A helix rich in leucine, isoleucine and phenylalanine offers few polar groups by which a partner can recognize it, so a binder must cover a greasy surface and still settle in a definite orientation. Such a helix lies near the N-terminus of the target, the gliding motility lipoprotein GldH from Bacteroides. Every structure described here, and every gain, loss or lack of change, is computed rather than measured.

Target sequence: MKNQPKNKTSLLKSLILLFIASLYTACDEQTVYHSFQSLPTEGWQRNDTLFFNVSVADSATLYNVSVEVRNRNNYPYQNLPLLIYYDSPEVPNIKRDTLELRLADNAGIWLGDGWGGLYQSTLPAGFIRIGKAGEYRFKIIHLLPDEVLPGINDVGIKLKR

Starting design, an 81-residue minibinder: SNYNYDPKSEEEAFEFMKEQYEKVKEKGPDIAFDEFVEKMKRYGVEFTEEELAQVAFAMRILEGATDEEFEKAFKKAWAAL

A model of the two together, with the target as the first chain:
């Protein structure tokens, strides 16, 4: 019995792929923040807000924000509508944007880059102007009517200068 | 021999990843990539073409990485397992 129960994918392969992902965030000088939150296998609850805590060192700088999603084959829809907003050090719930990720084409073919049974899609979420250095909390919820949305494995945010 | 290799501890996993990192530093990313592919084939670990492209790019990043950047990436990966 393994001490760390995982899917039947080799632990070594999982380590290598996770290392590659981590390496991109550790070595990309333009990327300020890049992280994923994993959703339970049972699904993404409608009231489950995903939180991303970002430390920003520079004020008065525009940041390019991207949202990334990894879906499984059992995701039941073509699109994924998301709401993204954030708290600044001083003001909560700033810049509430509705985003529409297209995960499949009209024939039902996944558009994301295939990776280990997952399909990764990236949506530019626009630019944000950071007026003050400090801690910013980005928040993401899904806007589908499902109480429990199946088939989303990970949701990520990337901030680049 | 097609044995699946799984490291038994964080230290064993680190030593495997460090071996790959040192190979990049000593032999360059292209040779390190070719030897990595051969080793994974012997271990019976299959990668798609897309995954192999990511490995090849990572080898180029590792060529310029510091030991601290390598160690940070490893610790993040291990924590996420």
């Amino acid at each position: 019995m393994k001490n760390q129960p995982k899917n039947k994918t080799s632990l070594l392969k999982s380590l290598i792929l996770l290392f590659i992902a981590s390496l991109y965030t550790a070595c990309d000088e333009q990327t300020v923040y890049h992280s994923f939150q994993s959703l339970p296998t049972e699904g993404w609850q409608r009231n489950d807000t995903l939180f991303f805590n970002v430390s920003v060192a520079d004020s008065a700088t525009l940041y390019n924000v991207s949202v990334e999603v990894r879906n499984r084959n059992n995701y039941p829809y073509q699109n994924l509508p998301l709401l993204i907003y954030y708290d600044s050090p001083e003001v909560p719930n700033i810049k509430r944007d509705t985003l529409e990720l297209r995960l499949a084409d009209n024939a039902g073919i996944w558009l994301g880059d295939g990776w280990g049974g997952l399909y990764q899609s990236t949506l530019p979420a626009g630019f944000i102007r950071i007026g003050k250095a400090g801690e910013y909390r980005f928040k993401i919820i899904h806007l589908l009517p499902d109480e429990v949305l199946p088939g989303i494995n990970d949701v990520g945010i990337k901030l680049k200068r | 021999s097609n044995y699946n290799y799984d490291p038994k501890s964080e230290e064993e996993a680190f030593e495997f990843m460090k071996e790959q990192y040192e190979k990049v530093k000593e032999k360059g990313p292209d040779i390190a990539f070719d030897e990595f592919v051969e080793k994974m084939k012997r271990y019976g670990v299959e990668f798609t073409e897309e995954e192999l492209a990511q490995v090849a790019f990572a080898m180029r990043i590792l060529e310029g990485a510091t030991d601290e950047e390598f160690e940070k990436a490893f610790k993040k990966a291990w924590a996420a397992l």

Initially, hydrophobic side chains from the binder's four helices and its loops gather around target Leu11, Leu12, Leu15, Ile16, Phe19, Ile20 and Leu23, while binder Glu51 forms a salt bridge with target Lys13. Each variant is compared with the reference, the best design up to that point.

## Variant 1: Ala56Tyr

Ala56, in binder helix 3, has no lasting contact with the target. Replacing it with tyrosine is predicted to boost binding, and the mutation is carried forward.

The binder shifts, and the new ring lies against Gly114 and Trp115 in a target strand. Binder Phe33 and Leu52 also reach Trp115, while binder Phe57 leaves target Tyr24 for Arg70. The large aromatic side chain probably bridges a gap that alanine cannot, establishing a second area of contact beyond the target helix.

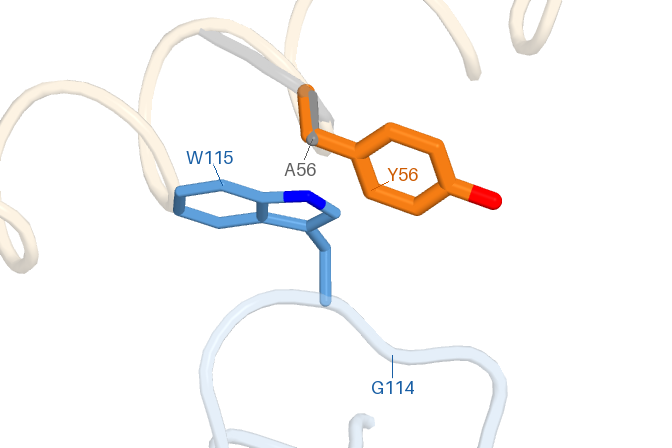
Ala56Tyr beside target Gly114 and Trp115, with the old binder superposed on the new pose; the old side chain is gray, the new one orange and target residues blue. Here and below, any dashes link polar atoms that lie close in one sampled model; a bond that most other predictions lack is treated as absent in the text.

## Variant 2: Phe33Met

Phe33, in binder helix 2, now rests against target Trp115. With methionine here, predicted affinity is essentially unchanged, and the reference stands.

Methionine also meets Trp115, joined by binder Val37. Binder Tyr56 gains target Asp113, while binder Ile61 loses target Leu23 and Cys27. A flexible hydrophobic chain apparently serves as well as a ring.

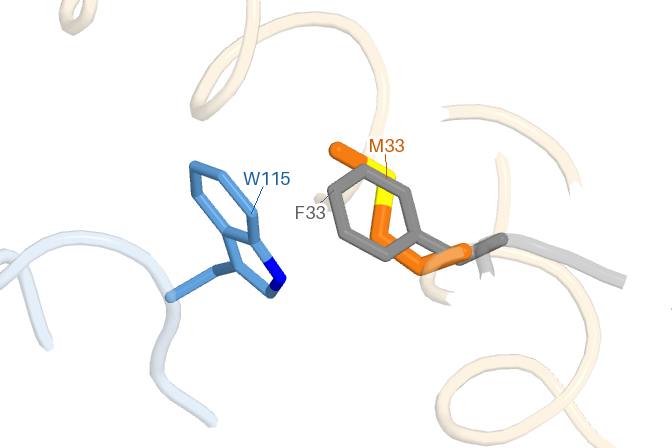
Phe33Met beside target Trp115.

## Variant 3: Arg60Lys

Arg60, in binder helix 3, forms a salt bridge with target Asp113. Lysine leaves predicted affinity about level, so arginine stays. The salt bridge and packing both survive, suggesting that either positive group can partner this carboxylate.

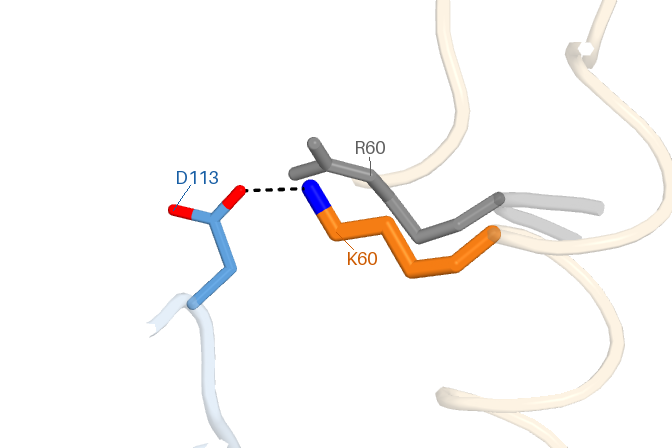
Arg60Lys with target Asp113.

## Variant 4: Asp6Asn

In the binder's N-terminal loop, Asp6 touches target Leu11 and hydrogen-bonds to the backbone of Leu11 and Leu12. Its neutral counterpart, asparagine, has little effect on predicted binding and is not adopted. It keeps the packing and the bond to Leu12, so the charge and the bond to Leu11 seem dispensable.

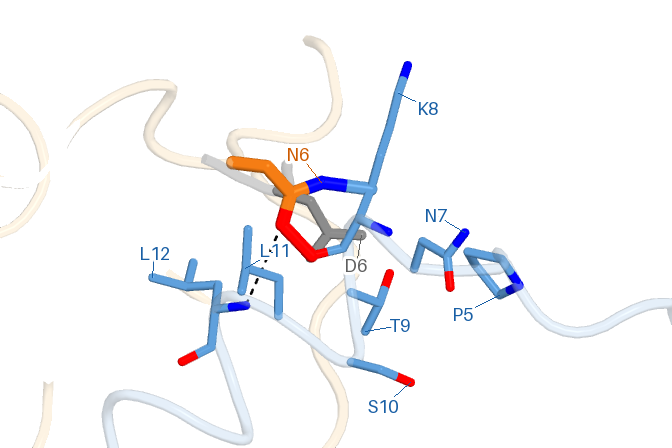
Asp6Asn with target Pro5 and the stretch from Asn7 to Leu12.

## Variant 5: Asn4Pro

Binder Asn4, in the same loop, makes no consistent target contact. Predicted affinity holds steady with proline, and the reference is retained. Proline only grazes target Ser10, and a distant new contact between binder Ala53 and target Trp115 brings no evident benefit.

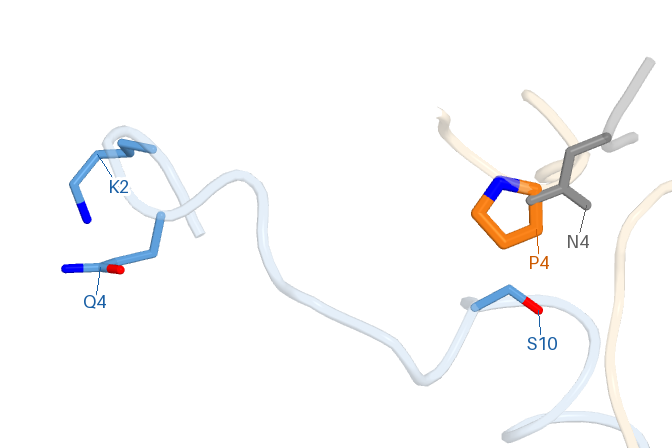
Asn4Pro near target Lys2, Gln4 and Ser10.

## Variant 6: Asn4His

The same unengaged Asn4 becomes histidine. No appreciable change in binding is predicted, and asparagine remains. Histidine finds no stable partner, and binder Ile61 loses touch with target Cys27. Position 4 probably tolerates such different side chains because it lies at the margin of the interface.

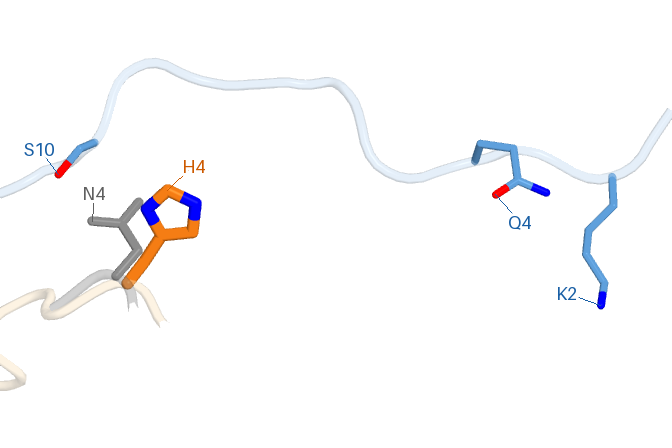
Asn4His near target Lys2, Gln4 and Ser10.

## Variant 7: Glu69His

Glu69, in binder helix 4, lies against Ala26 and Cys27 in the loop following the target helix. With histidine, predicted affinity rises sharply, and this variant becomes the reference.

His69 hydrogen-bonds to the backbone of target Leu23 and contacts Leu23, Ala26 and Asp28. Binder Thr66 and Lys72 gain hydrogen bonds to target Asp28 and the Cys27 backbone, respectively, and binder Ile61 trades target Cys27 for His34. Histidine plausibly helps by satisfying a backbone group near the helix end while removing a negative charge from the vicinity of Asp28.

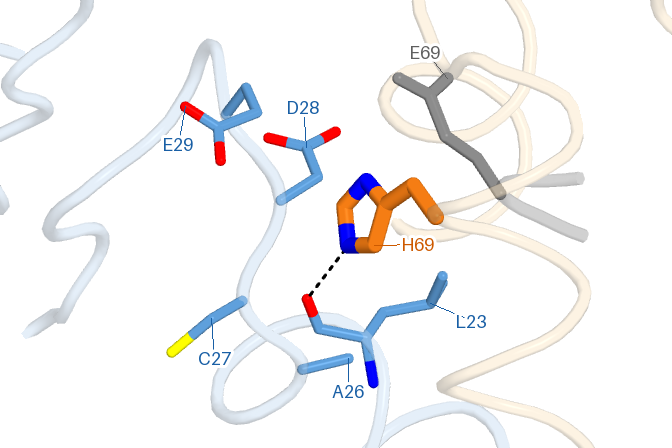
Glu69His with target Leu23, Ala26, Cys27, Asp28 and Glu29.

## Variant 8: Ser1Asn

Ser1, at the tip of the binder's N-terminal loop, has no regular partner on the target. Asparagine is predicted to be neutral for binding and is not kept. It too stays unengaged, which likely explains the indifference.

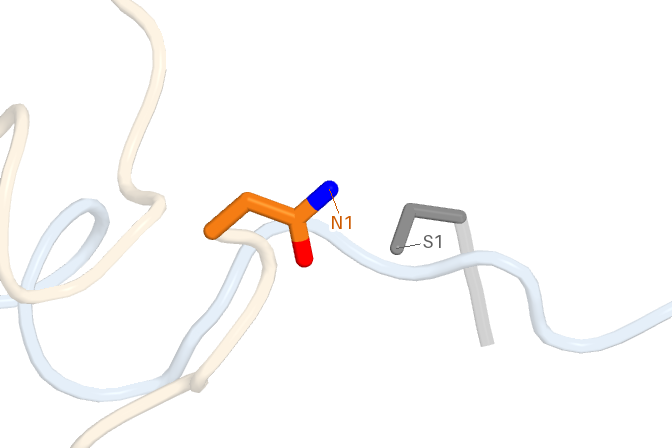
Ser1Asn, with the old binder overlaid on the new pose and no target residue near enough to draw.

## Variant 9: Met40Leu/Ile61Lys

Met40, in binder helix 2, touches target Leu12, while Ile61, in helix 3, touches target Leu23, Tyr24 and His34. When they become leucine and lysine together, predicted affinity increases, and both mutations enter the reference.

Leu40 merely brushes target Ile16. Lys61 keeps the isoleucine's partners and adds a hydrogen bond to His34, illustrating how lysine can pack with its hydrocarbon stem and bond with its tip. Binder Phe47 gains target Leu17, while the recent hydrogen bonds from binder Thr66 and Lys72 disappear. The bond to His34 may contribute, but neither mutation is tested alone.

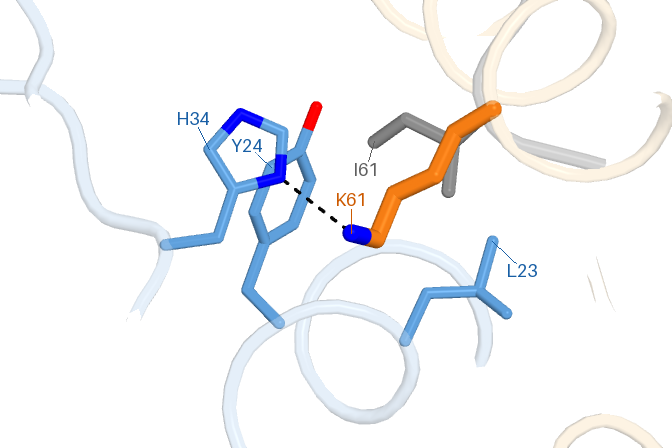
Ile61Lys with target Leu23, Tyr24 and His34.

## Variant 10: His69Glu

Binder His69, which bonds to the target Leu23 backbone and lies against Asp28, reverts to glutamate. Predicted affinity falls, so histidine is retained.

The backbone bond is gone, and the new carboxylate sits close to that of Asp28, where repulsion is likely. Binder Thr66 and Lys72 recover their hydrogen bonds without rescuing the variant, which suggests that the chemistry at position 69 itself matters more.

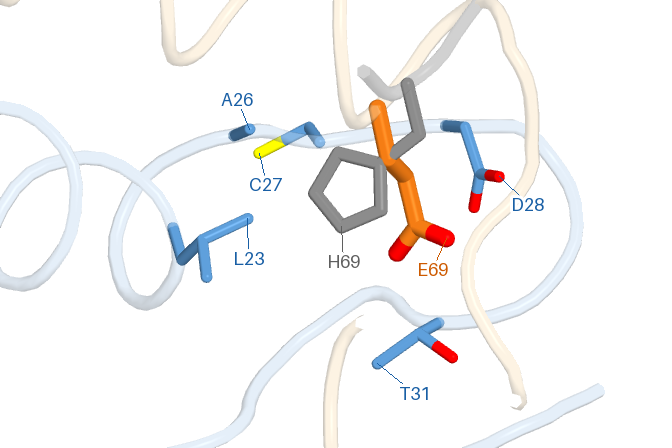
His69Glu with target Leu23, Ala26, Cys27, Asp28 and Thr31.

## Variant 11: Tyr56Glu

Tyr56, in binder helix 3, covers target Gly114 and Trp115. Glutamate is predicted to diminish binding greatly and is discarded.

Glu56 makes no persistent contact. Binder Phe33 and Leu52 also release target Trp115, and binder Phe57 parts from target Arg70. Since neither alanine nor glutamate supports these contacts, the tyrosine ring appears to organize the whole patch.

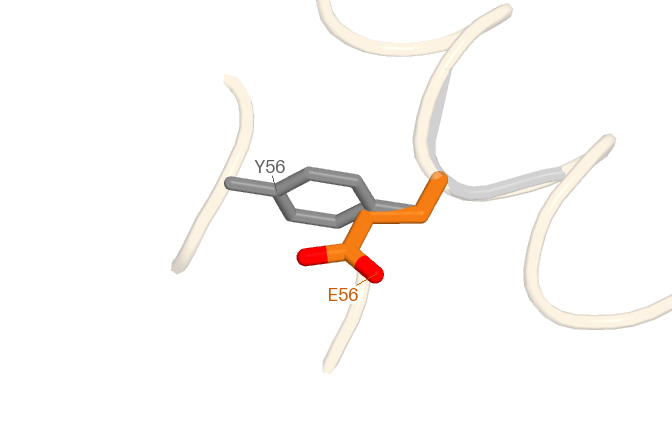
Tyr56Glu, with the old binder overlaid on the new pose and no target residue within drawing range.

## Variant 12: Phe57Thr

The neighboring binder residue, Phe57, nestles against Arg70, Leu118 and Gln120 on the target's strands. Predicted affinity decreases steeply with threonine, and phenylalanine stays.

Thr57 makes only glancing contact with target Tyr24. Binder Phe33 and Leu52 lose target Trp115, and binder Tyr56 loses target Gly114. A small, polar side chain probably cannot replace the ring's broad face, and the surrounding packing loosens.

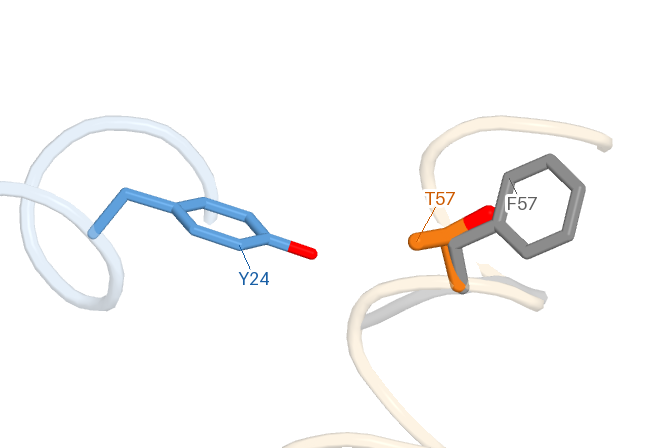
Phe57Thr near target Tyr24, with the old binder superposed on the new pose.

## Variant 13: Phe57Glu

Glutamate now replaces the same ring that contacts target Arg70, Leu118 and Gln120. The result is a large fall in predicted affinity, leaving the reference in place.

Although glutamate could in principle pair with Arg70, no such bridge appears. The binder shifts, Glu57 just skims target Tyr24, and the same contacts with Gly114 and Trp115 vanish. This site seems to reward a broad nonpolar surface more than a complementary charge.

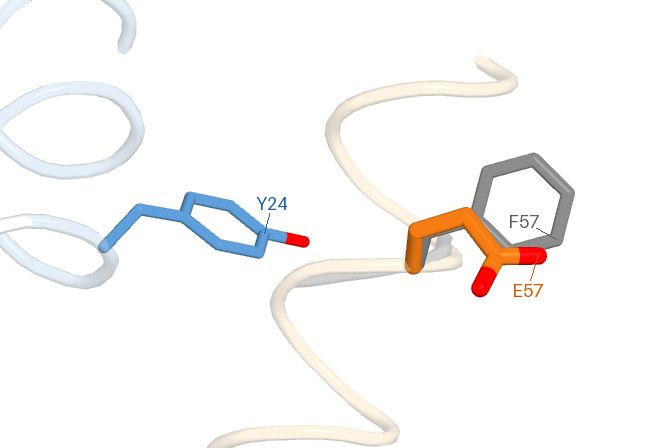
Phe57Glu near target Tyr24, with the old binder superposed on the new pose.

## Variant 14: Arg60Glu/Lys76Asn

Binder Arg60 pairs with target Asp113, while Lys76, in binder helix 4, touches target Ser22 and hydrogen-bonds to Thr25. Changing them to glutamate and asparagine is predicted to diminish binding, and neither mutation is kept.

Glu60 puts a negative charge beside Asp113. The shorter Asn76 loses the bond to Thr25 and scarcely reaches target Ser22 and Ala26, although binder Lys72 regains its bond to the target Cys27 backbone. Repulsion and lost reach are both plausible causes, and their shares cannot be separated.

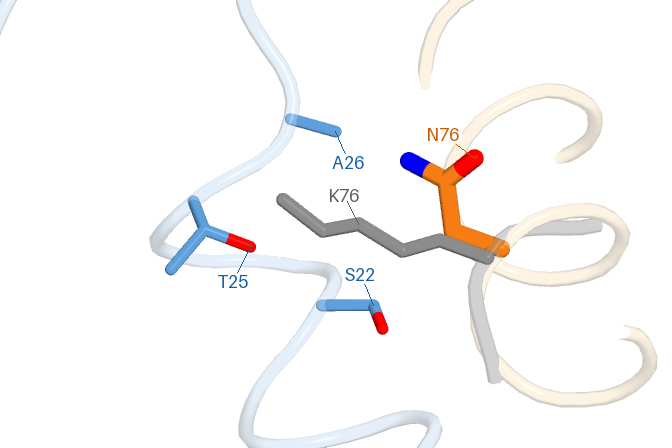
Lys76Asn with target Ser22, Thr25 and Ala26.

## Variant 15: Glu46Gln

Glu46, in the loop between binder helices 2 and 3, hydrogen-bonds through its backbone to target Lys13. Predicted affinity is much the same with glutamine, so the reference continues.

The bond persists, as befits a main-chain interaction. Added contacts from binder Glu49 to target Trp115, and from binder Lys72 to target Ala26 and Cys27, yield no clear advantage.

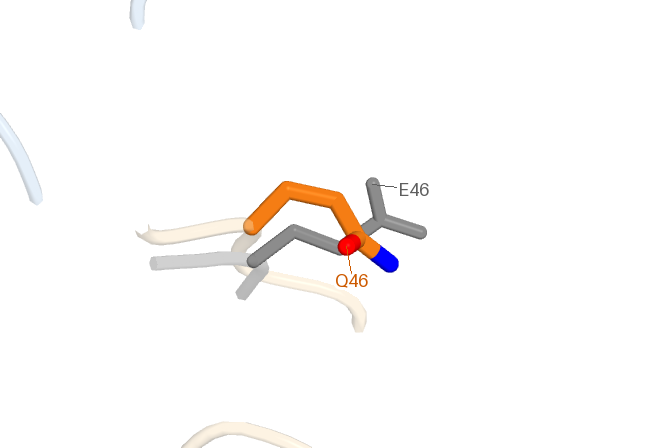
Glu46Gln, with no target residue close enough to be shown.

## Variant 16: Ala58Leu

Ala58, in binder helix 3, sets its methyl group against target Ile20. With leucine, predicted affinity decreases, and alanine is kept.

Leu58 reaches target Phe19 as well as Ile20, but binder Val55 loses its own contact with Ile20. The extra bulk may wedge apart closely fitted helices, so more hydrophobic surface need not mean better packing.

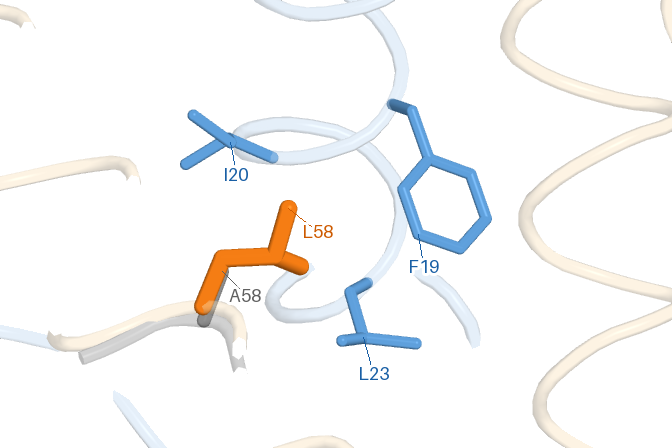
Ala58Leu with target Phe19, Ile20 and Leu23.

## Variant 17: Met17Leu

Met17, in binder helix 1, leans on target Leu15 and Phe19. Leucine makes no real difference to predicted binding and is not adopted. It retains both partners, and binder Phe16 picks up target Ile16. Hydrophobic side chains of similar size appear interchangeable here.

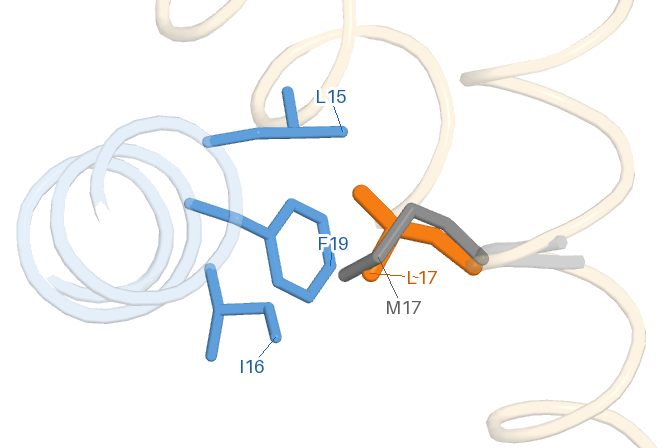
Met17Leu with target Leu15, Ile16 and Phe19.

## What the target asks of a binder

The best design is variant 9, which carries Met40Leu/Ala56Tyr/Ile61Lys/Glu69His. Its predicted affinity is far above that of the starting design, and its interface is modelled with confidence.

Final sequence: SNYNYDPKSEEEAFEFMKEQYEKVKEKGPDIAFDEFVEKLKRYGVEFTEEELAQVYFAMRKLEGATDEHFEKAFKKAWAAL

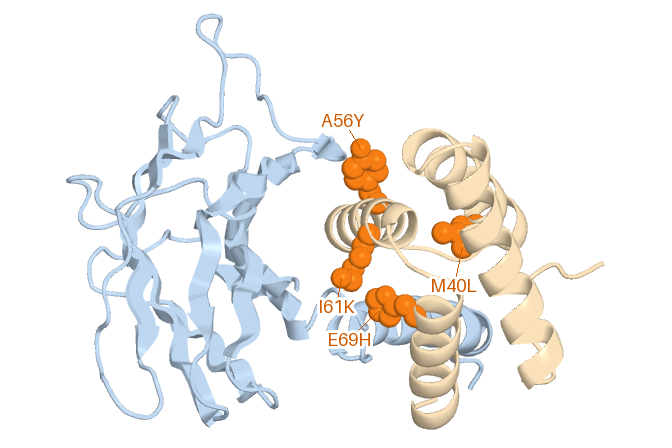
The whole final complex, with the target pale blue, the binder pale orange and side chains that differ from the start as orange spheres.

The predictions favor a hydrophobic cradle for the target helix, including binder Met17, Phe36, Phe47, Leu62, Phe70 and Phe74, with binder Glu51 paired to target Lys13. Fit matters within this cradle: leucine is tolerated at position 17, but the smaller alanine is preferred at 58.

They also favor a second foothold on the target's strands, built on aromatic rings at binder positions 56 and 57. Tyr56 covers target Gly114 and Trp115, and Phe57 meets target Arg70, Leu118 and Gln120. The polar replacements tried at these positions cause the largest predicted losses.

Around these surfaces, the favored design has histidine at binder position 69 to bond with the target backbone, and a positive residue at 60 facing target Asp113. Its lysines at 61 and 76 reach target His34 and Thr25, though their individual worth is unresolved. The mutations tried at binder positions 1, 4, 6, 33 and 46 matter little. The predictions argue against removing either aromatic anchor, crowding position 58, or placing a carboxylate beside target Asp28 and, less certainly, Asp113.